# Mutating a minibinder against the ferric uptake regulation protein

The target is the bacterial ferric uptake regulation protein: MDRLAIMLDKLKARQCRITPQRMAILKELASSTAHPTVETVYEKVKANFPTTSRATVYKTINLLKELNEILELGFADSGNRYDGNKPYPHPHLICTQCKKIIDPDLQSLTDMTRELTEETGFKIINHRLDFFGICPECQRAI

The starting minibinder is: GLLEEEPDFVRIRELTLDDVELLDSDVMDAYQYGDPYGDFSFDDIDAVDIELLPDGLYTADVWRARPEYADSVRRMAERYVAKVRARR

Modelled complex:
């Protein structure tokens, strides 16, 4: 399903204004797989819409968070990262050197969830699974 | 003067780029720290739309999230305009 269309439908249902700048912000958040910060989204959008404000970027992200259409990834000493492309819980692999984040294809997660449900009887509704390491590019720079 | 109230937003006119940066900083400070004067909340605002006019000055439209926030957004805008005038 088209991520931008879903975001637009939910925002319009909340009677939120869809300005040209907000549309550009939504397009970037819906399509990006790079897990951008607010500043990265702001800089990319500002390139084509020079009058874009950071306030509007933050407001748009907060609206999407309320609607469960964006995932927020918190890190202790850096700005939050965001995923509007996959707004549901999924594993992340983070390079501690360059801070790159990738979405690993981890097929065993389904098996782990099933095993936990069978062993405990819990209905699992959410998870957080982050792996921290050094990416191949940063390993070669050593 | 610089401030125009419309049904869905407050318009602030005749801004320099530095004035626009101050407005954005004030709204972002309210998001991060809250408004120390208690005039408004970041949640009262739907969007801040900035336009550059042919005369080289900017206009900022501060859109209210809901009609009930008209007074709080107006108070924020009035305080902001007072700061802009004091800097000139």
């Amino acid at each position: 399903m088209d991520r931008l269309a879903i975001m637009l439908d939910k925002l319009k249902a909340r009677q939120c204004r869809i300005t040209p700048q907000r549309m550009a912000i939504l397009k970037e958040l819906a399509s990006s797989t790079a897990h951008p910060t607010v500043e990265t989204v702001y800089e990319k959008v500002k390139a084509n819409f020079p009058t874009t404000s950071r306030a509007t970027v933050y407001k748009t992200i907060n609206l999407l968070k309320e609607l469960n259409e964006i995932l927020e990834l918190g890190f202790a000493d850096s700005g939050n990262r965001y995923d509007g492309n996959k707004p549901y819980p999924h594993p992340h692999l983070i390079c501690t050197q360059c801070k790159k984040i990738i979405d690993p294809d981890l097929q065993s997660l389904t098996d782990m969830t099933r095993e936990l449900t069978e062993e405990t009887g819990f209905k699992i509704i959410n998870h957080r699974l982050d792996f921290f390491g050094i990416c191949p590019e940063c390993q070669r720079a050593i | 003067g610089l401030l125009e109230e419309e049904p869905d937003f407050v318009r602030i006119r005749e801004l320099t780029l530095d004035d626009v940066e101050l407005l954005d900083s004030d709204v972002m400070d309210a998001y991060q720290y809250g408004d120390p004067y208690g005039d408004f909340s970041f949640d009262d605002i739907d969007a801040v739309d900035i336009e550059l006019l042919p005369d080289g000055l900017y206009t900022a439209d501060v859109w209210r999230a809901r009609p009930e926030y008209a007074d709080s957004v107006r108070r924020m805008a009035e305080r902001y305009v007072a700061k802009v005038r004091a800097r000139r």

All structures and effects on binding described here are computed predictions, not measurements.

## 1. Tyrosine 31 to arginine

Tyr31, in the binder's first helix, rests against target Tyr58 and Asn62. As a variant of the baseline, here the starting design, this candidate is predicted to be a much weaker binder. It has no reliable bound arrangement. A flexible, charged arginine probably cannot replace a flat ring against the target helix.

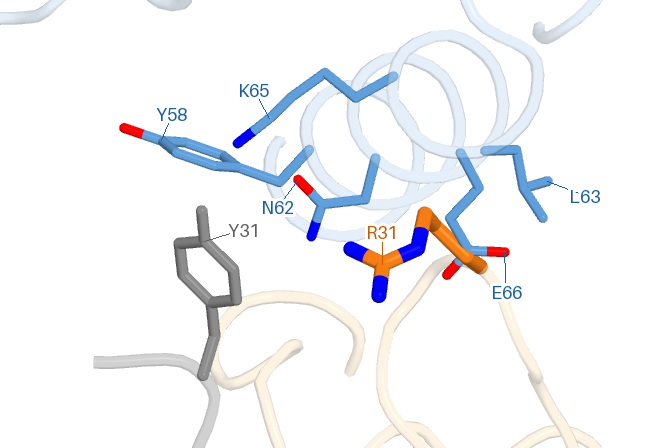
Tyrosine 31 (gray) to arginine (orange), overlaid on the baseline pose, with target Tyr58, Asn62, Leu63, Lys65 and Glu66 in blue. The close-ups each come from a single predicted structure, whose polar contacts are dashed; a bond that most other predictions lack is treated as absent in the text.

## 2. Phenylalanine 42 to leucine

Phe42, in a binder loop, lies against target Tyr58 and Lys59. Predicted affinity for the leucine variant goes down, and its placement is uncertain. Leucine is also hydrophobic, so the ring's size and shape seem to matter.

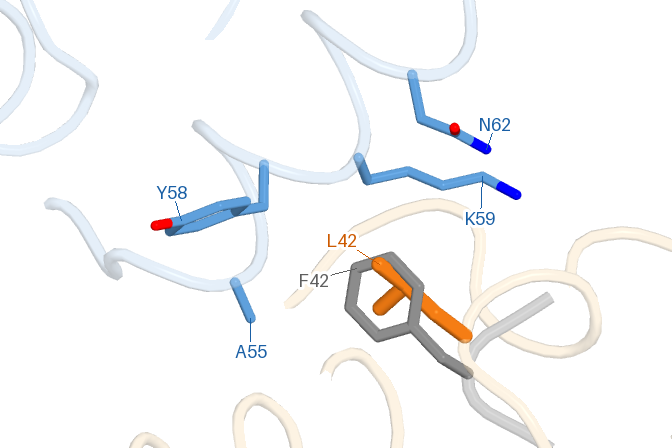
Phenylalanine 42 to leucine, with target Ala55, Tyr58, Lys59 and Asn62.

## 3. Methionine 28 to lysine, glutamate 51 to aspartate

Met28, in the binder's first helix, contacts target Arg54, Ala55 and Tyr58, while Glu51, in its third strand, grazes target Thr51. Predicted binding strength seems far lower than for the baseline, and no dependable complex emerges. Lysine may be repelled by target Arg54, although the two mutations cannot be judged separately.

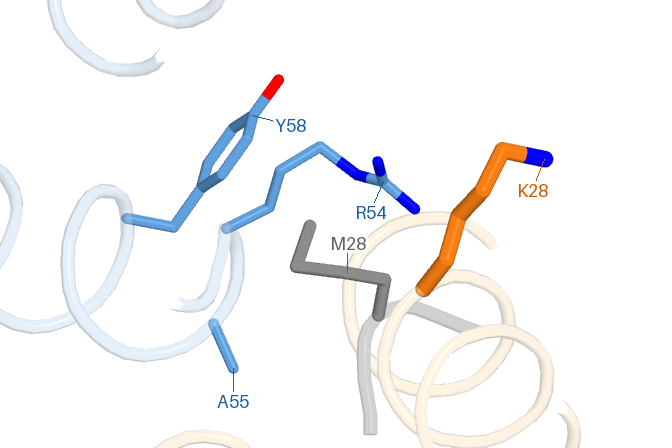
Methionine 28 to lysine, overlaid on the baseline pose, with target Arg54, Ala55 and Tyr58.

## 4. Aspartate 46 to glutamate, leucine 53 to glutamate

Both positions lie in the binder's third strand. Asp46 forms a salt bridge with target Arg22, and hydrogen bonds through its own backbone to Arg22 and to the backbone of target Arg17. Leu53 has no lasting target contact.

This candidate is predicted to be a much weaker binder, with no settled docking position. Lengthening residue 46 may disturb closely spaced polar contacts, or replacing hydrophobic Leu53 may unsettle the binder's fold.

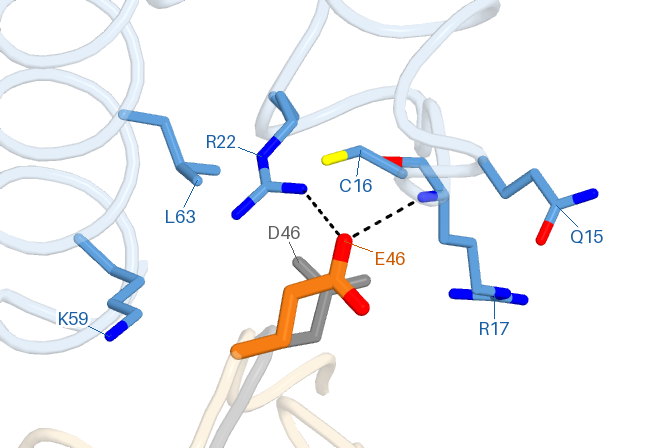
Aspartate 46 to glutamate, with target Gln15, Cys16, Arg17, Arg22, Lys59 and Leu63.

## 5. Aspartate 43 to glutamate

Asp43, in a binder loop, only brushes target Lys59. Predicted affinity for the glutamate variant stays about the same. The longer side chain forms a salt bridge with Lys59 but also approaches target Glu66, so attraction and repulsion may cancel. The baseline keeps aspartate.

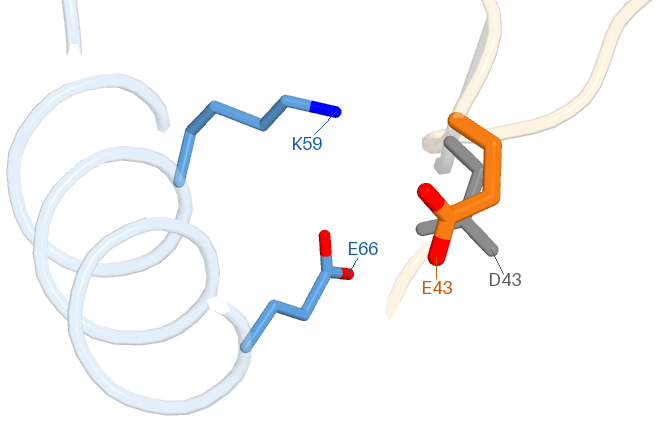
Aspartate 43 to glutamate, with target Lys59 and Glu66.

## 6. Aspartate 49 to glutamate, glutamate 51 to alanine

In the binder's third strand, Asp49 forms a salt bridge with target Arg17 and touches target Thr19, while Glu51 has only slight contact with target Thr51. Modelled binding strength seems far below that of the baseline, and the candidate cannot be placed reliably. The extra length at 49 may fit poorly, though losing the acid at 51 could also contribute.

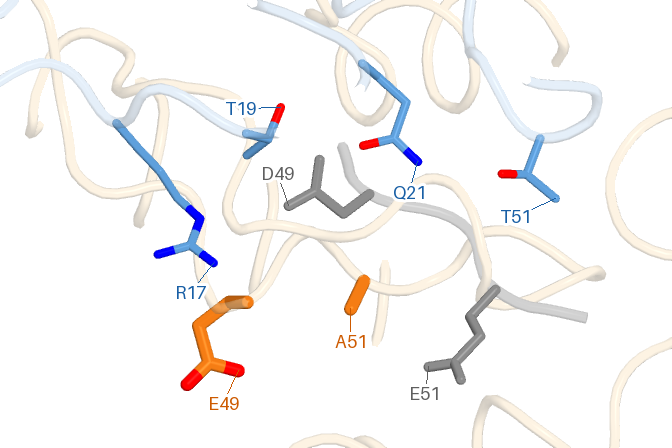
Aspartate 49 to glutamate and glutamate 51 to alanine, overlaid on the baseline pose, with target Arg17, Thr19, Gln21 and Thr51.

## 7. Aspartate 24 to glutamate, glutamine 32 to methionine

Both mutations fall in the binder's first helix. Asp24 sits against target Ser53 and Arg54 and hydrogen bonds to the backbone of target Arg54 and Ala55. Gln32 makes no steady contact.

This candidate is predicted to be a stronger binder and becomes the baseline, with both mutations retained. Glu24 preserves the old contacts and adds a hydrogen bond to target Ser53, which binder Val48 and Ile50 now also touch. Met32 does not engage the target. Exposed backbone NH groups at the start of a helix suit a carboxylate, and glutamate may reach this site more comfortably, although its effect is not isolated.

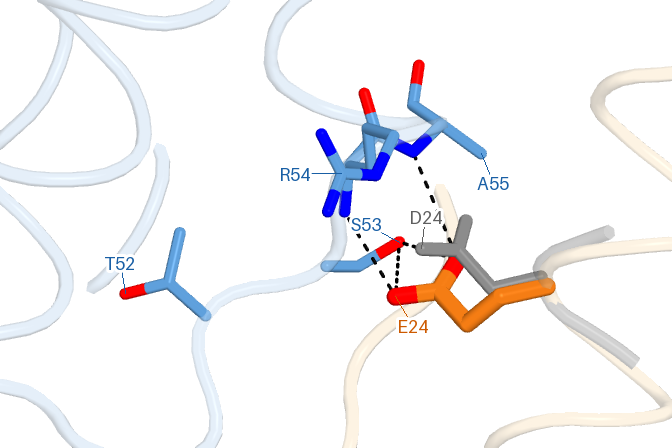
Aspartate 24 to glutamate, with target Thr52, Ser53, Arg54 and Ala55.

## 8. Phenylalanine 42 to methionine, isoleucine 50 to threonine

Binder Phe42 leans on target Tyr58 and Lys59. Ile50, in the binder's third strand, touches target Thr51 and Ser53 and hydrogen bonds to Thr51 through its backbone. Predicted affinity drops sharply, leaving no trustworthy model of the complex. Both mutations reduce hydrophobic bulk at the interface, so either could be responsible.

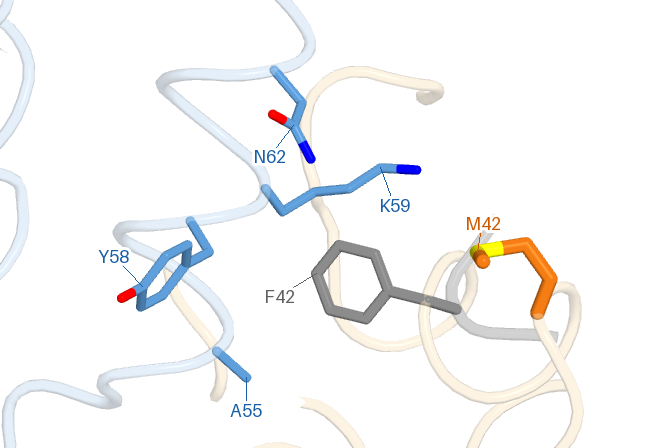
Phenylalanine 42 to methionine, overlaid on the baseline pose, with target Ala55, Tyr58, Lys59 and Asn62.

## 9. Isoleucine 45 to glutamate, aspartate 49 to serine

The backbone of Ile45, in a binder loop, hydrogen bonds to target Lys59. In the current baseline, binder Asp49 only skims target Thr19 and Gln21. Predicted binding strength seems far lower than for the baseline, and the bound position is unresolved. Glutamate could make the same backbone bond, so these contacts do not explain the loss.

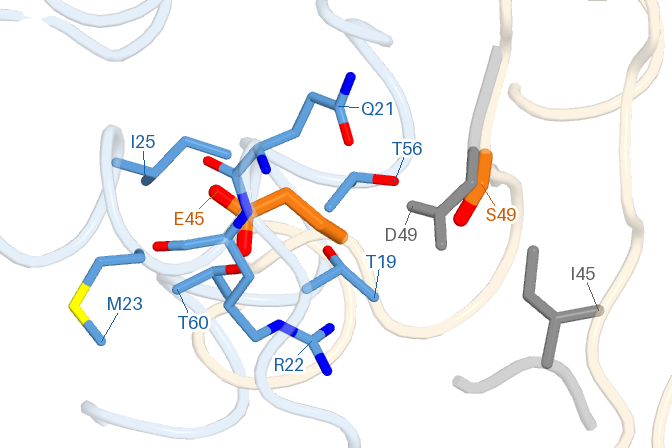
Isoleucine 45 to glutamate and aspartate 49 to serine, overlaid on the baseline pose, with target Thr19, Gln21, Arg22, Met23, Ile25, Thr56 and Thr60.

## 10. Arginine 64 to tyrosine

Arg64, in the binder's fourth strand, has no persistent target contact. The candidate is predicted to be about as effective a binder as the baseline. Tyr64 also stays clear of the target, which probably explains the tolerance. The mutation is not carried forward.

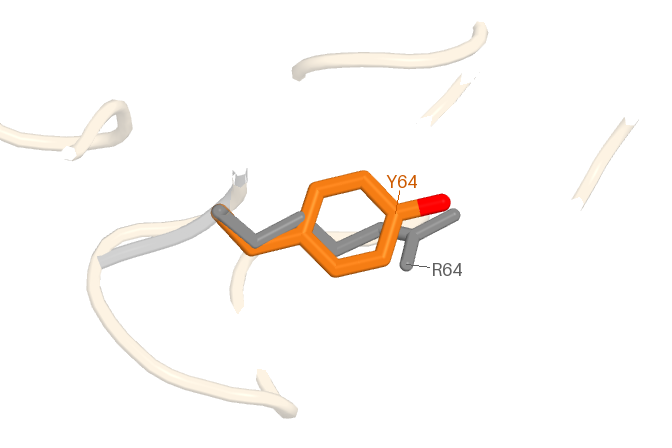
Arginine 64 to tyrosine, with no target residue close enough to draw.

## 11. Aspartate 8 to glycine, glutamate 24 to aspartate

Asp8 lies in a binder loop and does not engage the target. Binder Glu24 contacts target Ser53 and Arg54, hydrogen bonding to Ser53 and to the backbone of target Arg54 and Ala55.

Predicted affinity goes down. Asp24 keeps the bonds to the backbone but loses the one to Ser53. Binder Val48 and Ile50 also leave Ser53, while binder Asp46 gains contact with target Cys16. This reversal of the contacts gained in candidate 7 supports the longer acid at 24, though Gly8, which touches no target residue, could matter by loosening its loop.

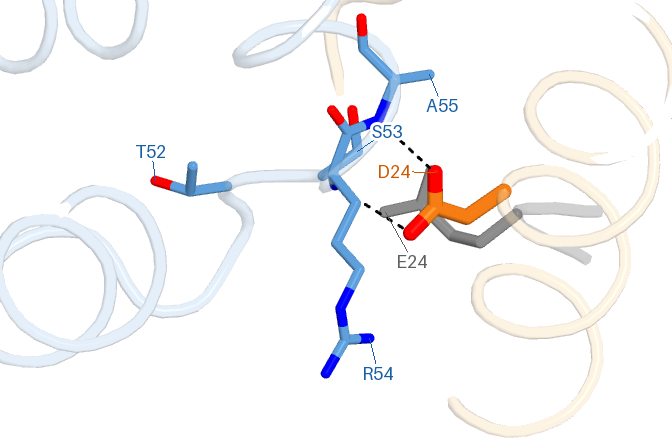
Glutamate 24 to aspartate, with target Thr52, Ser53, Arg54 and Ala55.

## 12. Phenylalanine 42 to methionine

Here the only change is to binder Phe42, which lies against target Tyr58 and Lys59. Computed binding strength seems far lower than for the baseline, with no well-defined complex. This mutation could therefore account for candidate 8 by itself. Since leucine also falls short, the site appears to prefer an aromatic ring.

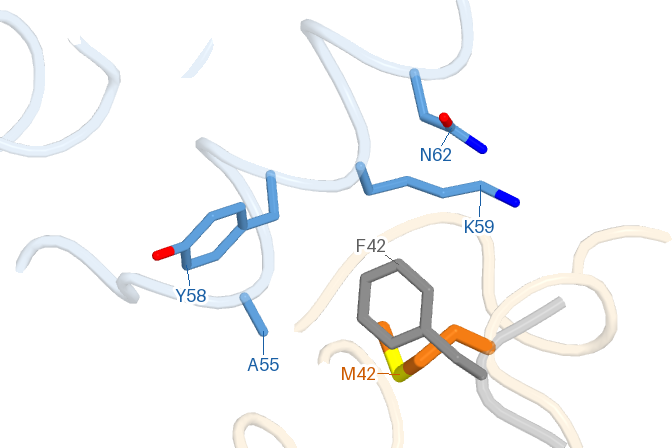
Phenylalanine 42 to methionine, with target Ala55, Tyr58, Lys59 and Asn62.

## 13. Isoleucine 45 to threonine, alanine 47 to serine

Binder Ile45 hydrogen bonds through its backbone to target Lys59, and Ala47, in the third strand, lightly touches target Arg22 and Thr56. The candidate is predicted to be a much weaker binder, and its docking is uncertain. Both mutations introduce hydroxyl groups, which may be costly to bury without partners, but neither is tested alone.

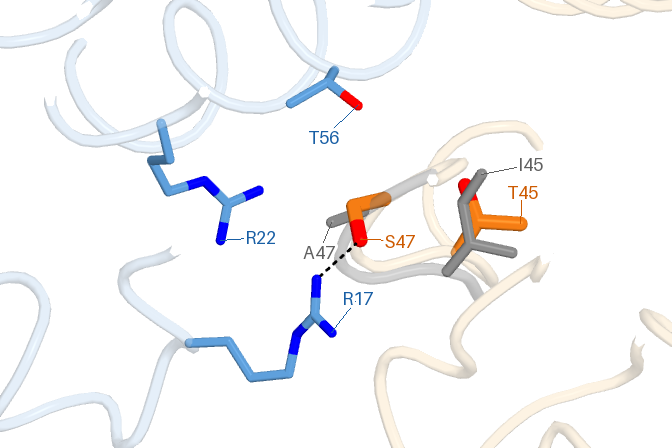
Isoleucine 45 to threonine and alanine 47 to serine, with target Arg17, Arg22 and Thr56.

## 14. Phenylalanine 42 to methionine, aspartate 49 to histidine

Binder Phe42 rests on target Tyr58 and Lys59, and binder Asp49 grazes target Thr19 and Gln21. Predicted affinity falls steeply.

This time a complex can be modelled. Met42 makes only a backbone hydrogen bond to Lys59, and His49 hydrogen bonds to Gln21. Binder Glu24 and Asp46 gain salt bridges to target Arg54 and Arg17, respectively, and binder Ala47 meets target Thr56. However, Glu24 loses its bond to target Ser53, binder Met28 leaves target Ala55, and binder Ile50 loses its bond to target Thr51. The new contacts apparently cannot offset these losses and the missing ring.

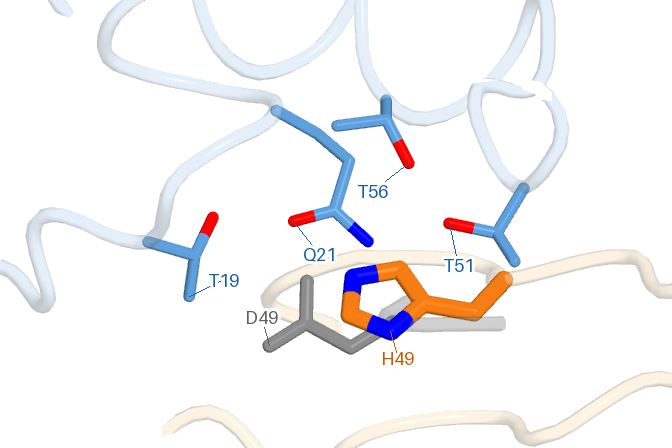
Aspartate 49 to histidine, with target Thr19, Gln21, Thr51 and Thr56.

## 15. Glutamate 24 to aspartate, alanine 47 to asparagine

Binder Glu24 hydrogen bonds to target Ser53 and the backbone of Arg54 and Ala55, while binder Ala47 sits at the edge of target Arg22 and Thr56. Predicted binding strength seems far below that of the baseline, and no clear binding mode emerges. Asp24 allows a complex in the starting design and candidate 11, so crowding by the larger, polar Asn47 may explain the steeper loss.

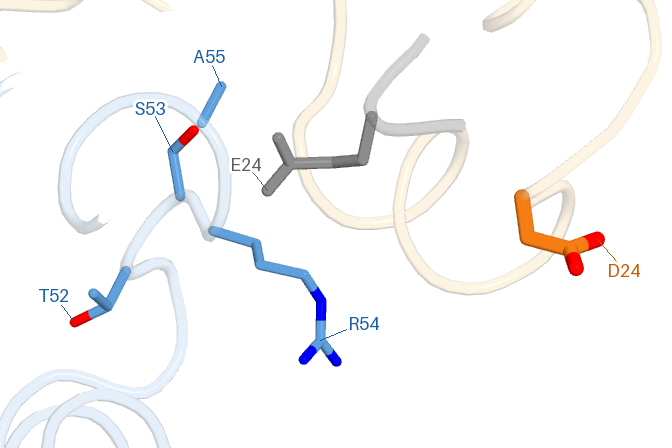
Glutamate 24 to aspartate, overlaid on the baseline pose, with target Thr52, Ser53, Arg54 and Ala55.

## 16. Aspartate 8 to tyrosine, methionine 28 to glutamate

Binder Asp8 has no steady target contact, whereas binder Met28 lies against target Arg54, Ala55 and Tyr58. This candidate is predicted to be a stronger binder, and both mutations enter the baseline.

Glu28 touches Tyr58 and hydrogen bonds to it, while Tyr8 stays off the interface. Binder Glu21 gains a salt bridge to target Arg54, and binder Tyr31 gains hydrogen bonds to target Lys65 and Glu72. In exchange, binder Glu24 loses its bond to target Ser53, and binder Ile50 loses contact with target Thr51. The contrast with lysine in candidate 3 suggests that an acid suits position 28, near Arg54, although both candidates carry a second mutation.

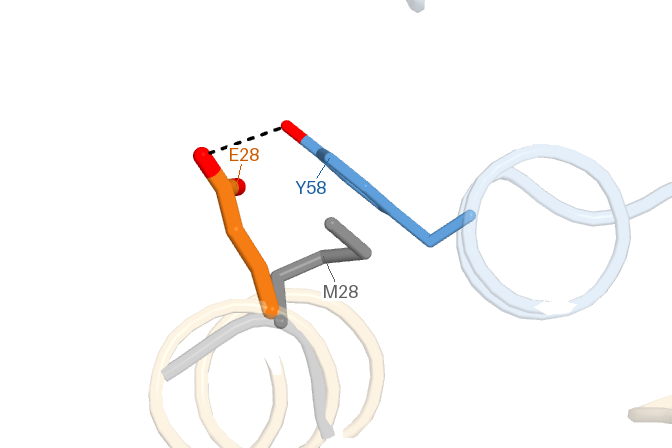
Methionine 28 to glutamate, with the previous binder overlaid on the new pose and target Tyr58 shown.

## 17. Leucine 17 to lysine

Leu17, in the binder's first helix, makes no lasting contact with the target. Predicted affinity for the lysine variant goes up, and the mutation is kept. Lys17 does not engage the target either, so direct contacts do not explain the gain.

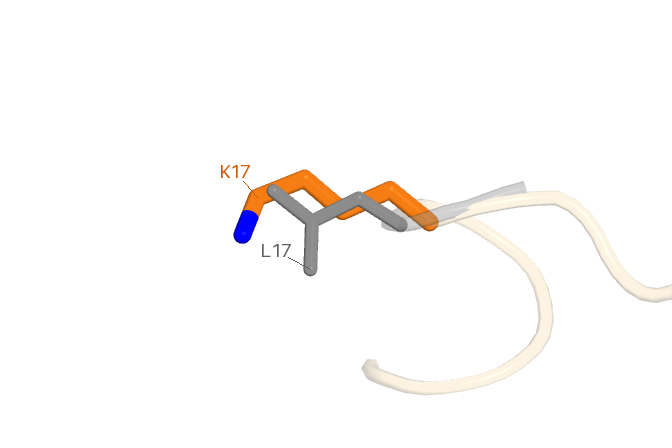
Leucine 17 to lysine, with no target residue close enough to draw.

## What the predictions favor

Candidate 17 is the best design overall, with a confidently modelled interface and far stronger predicted binding than the starting design. It carries Tyr8, Lys17, Glu24, Glu28 and Met32.

Its sequence is: GLLEEEPYFVRIRELTKDDVELLESDVEDAYMYGDPYGDFSFDDIDAVDIELLPDGLYTADVWRARPEYADSVRRMAERYVAKVRARR

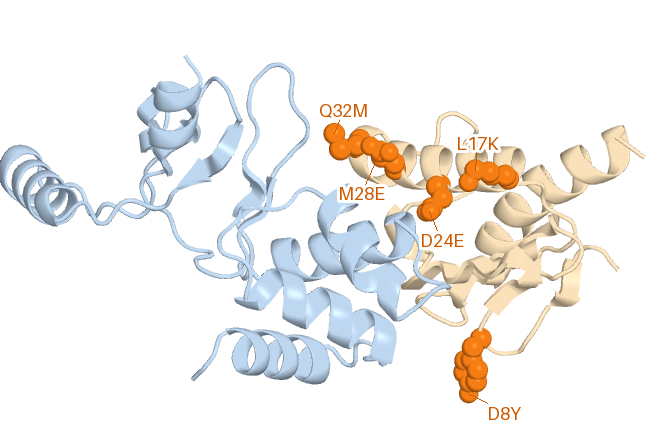
The final complex, with the target pale blue, the binder pale orange and the side chains that differ from the start as orange spheres.

The predictions favor aromatic rings at binder positions 31 and 42, against target Tyr58 and Asn62, with Phe42 also covering target Lys59 and Tyr31 hydrogen bonding to target Lys65 and Glu72. They also favor acids along the binder's first helix: Glu21 and Glu24 pair with target Arg54, Glu24 bonds to the backbone of Arg54 and Ala55, and Glu28 bonds to Tyr58.

The binder's third strand and the loop before it complete the interface. Asp46 pairs with target Arg17 and Arg22, Asp49 bonds to target Gln21, and the backbones of Ile45, Val48 and Ile50 bond to target Lys59, Ser53 and Thr56, and Thr51, respectively. Every candidate altering position 45, 46, 47, 49 or 50 has much weaker predicted binding, though always alongside another mutation. The cautious choice is to keep short acids at 46 and 49, a small residue at 47, and hydrophobic side chains at 45 and 50.

The predictions argue most clearly against replacing either ring with the nonaromatic side chains tried, and more tentatively against a positive charge at 28 or a shorter acid at 24. An added salt bridge need not help, particularly when it brings an acid close to target Glu66.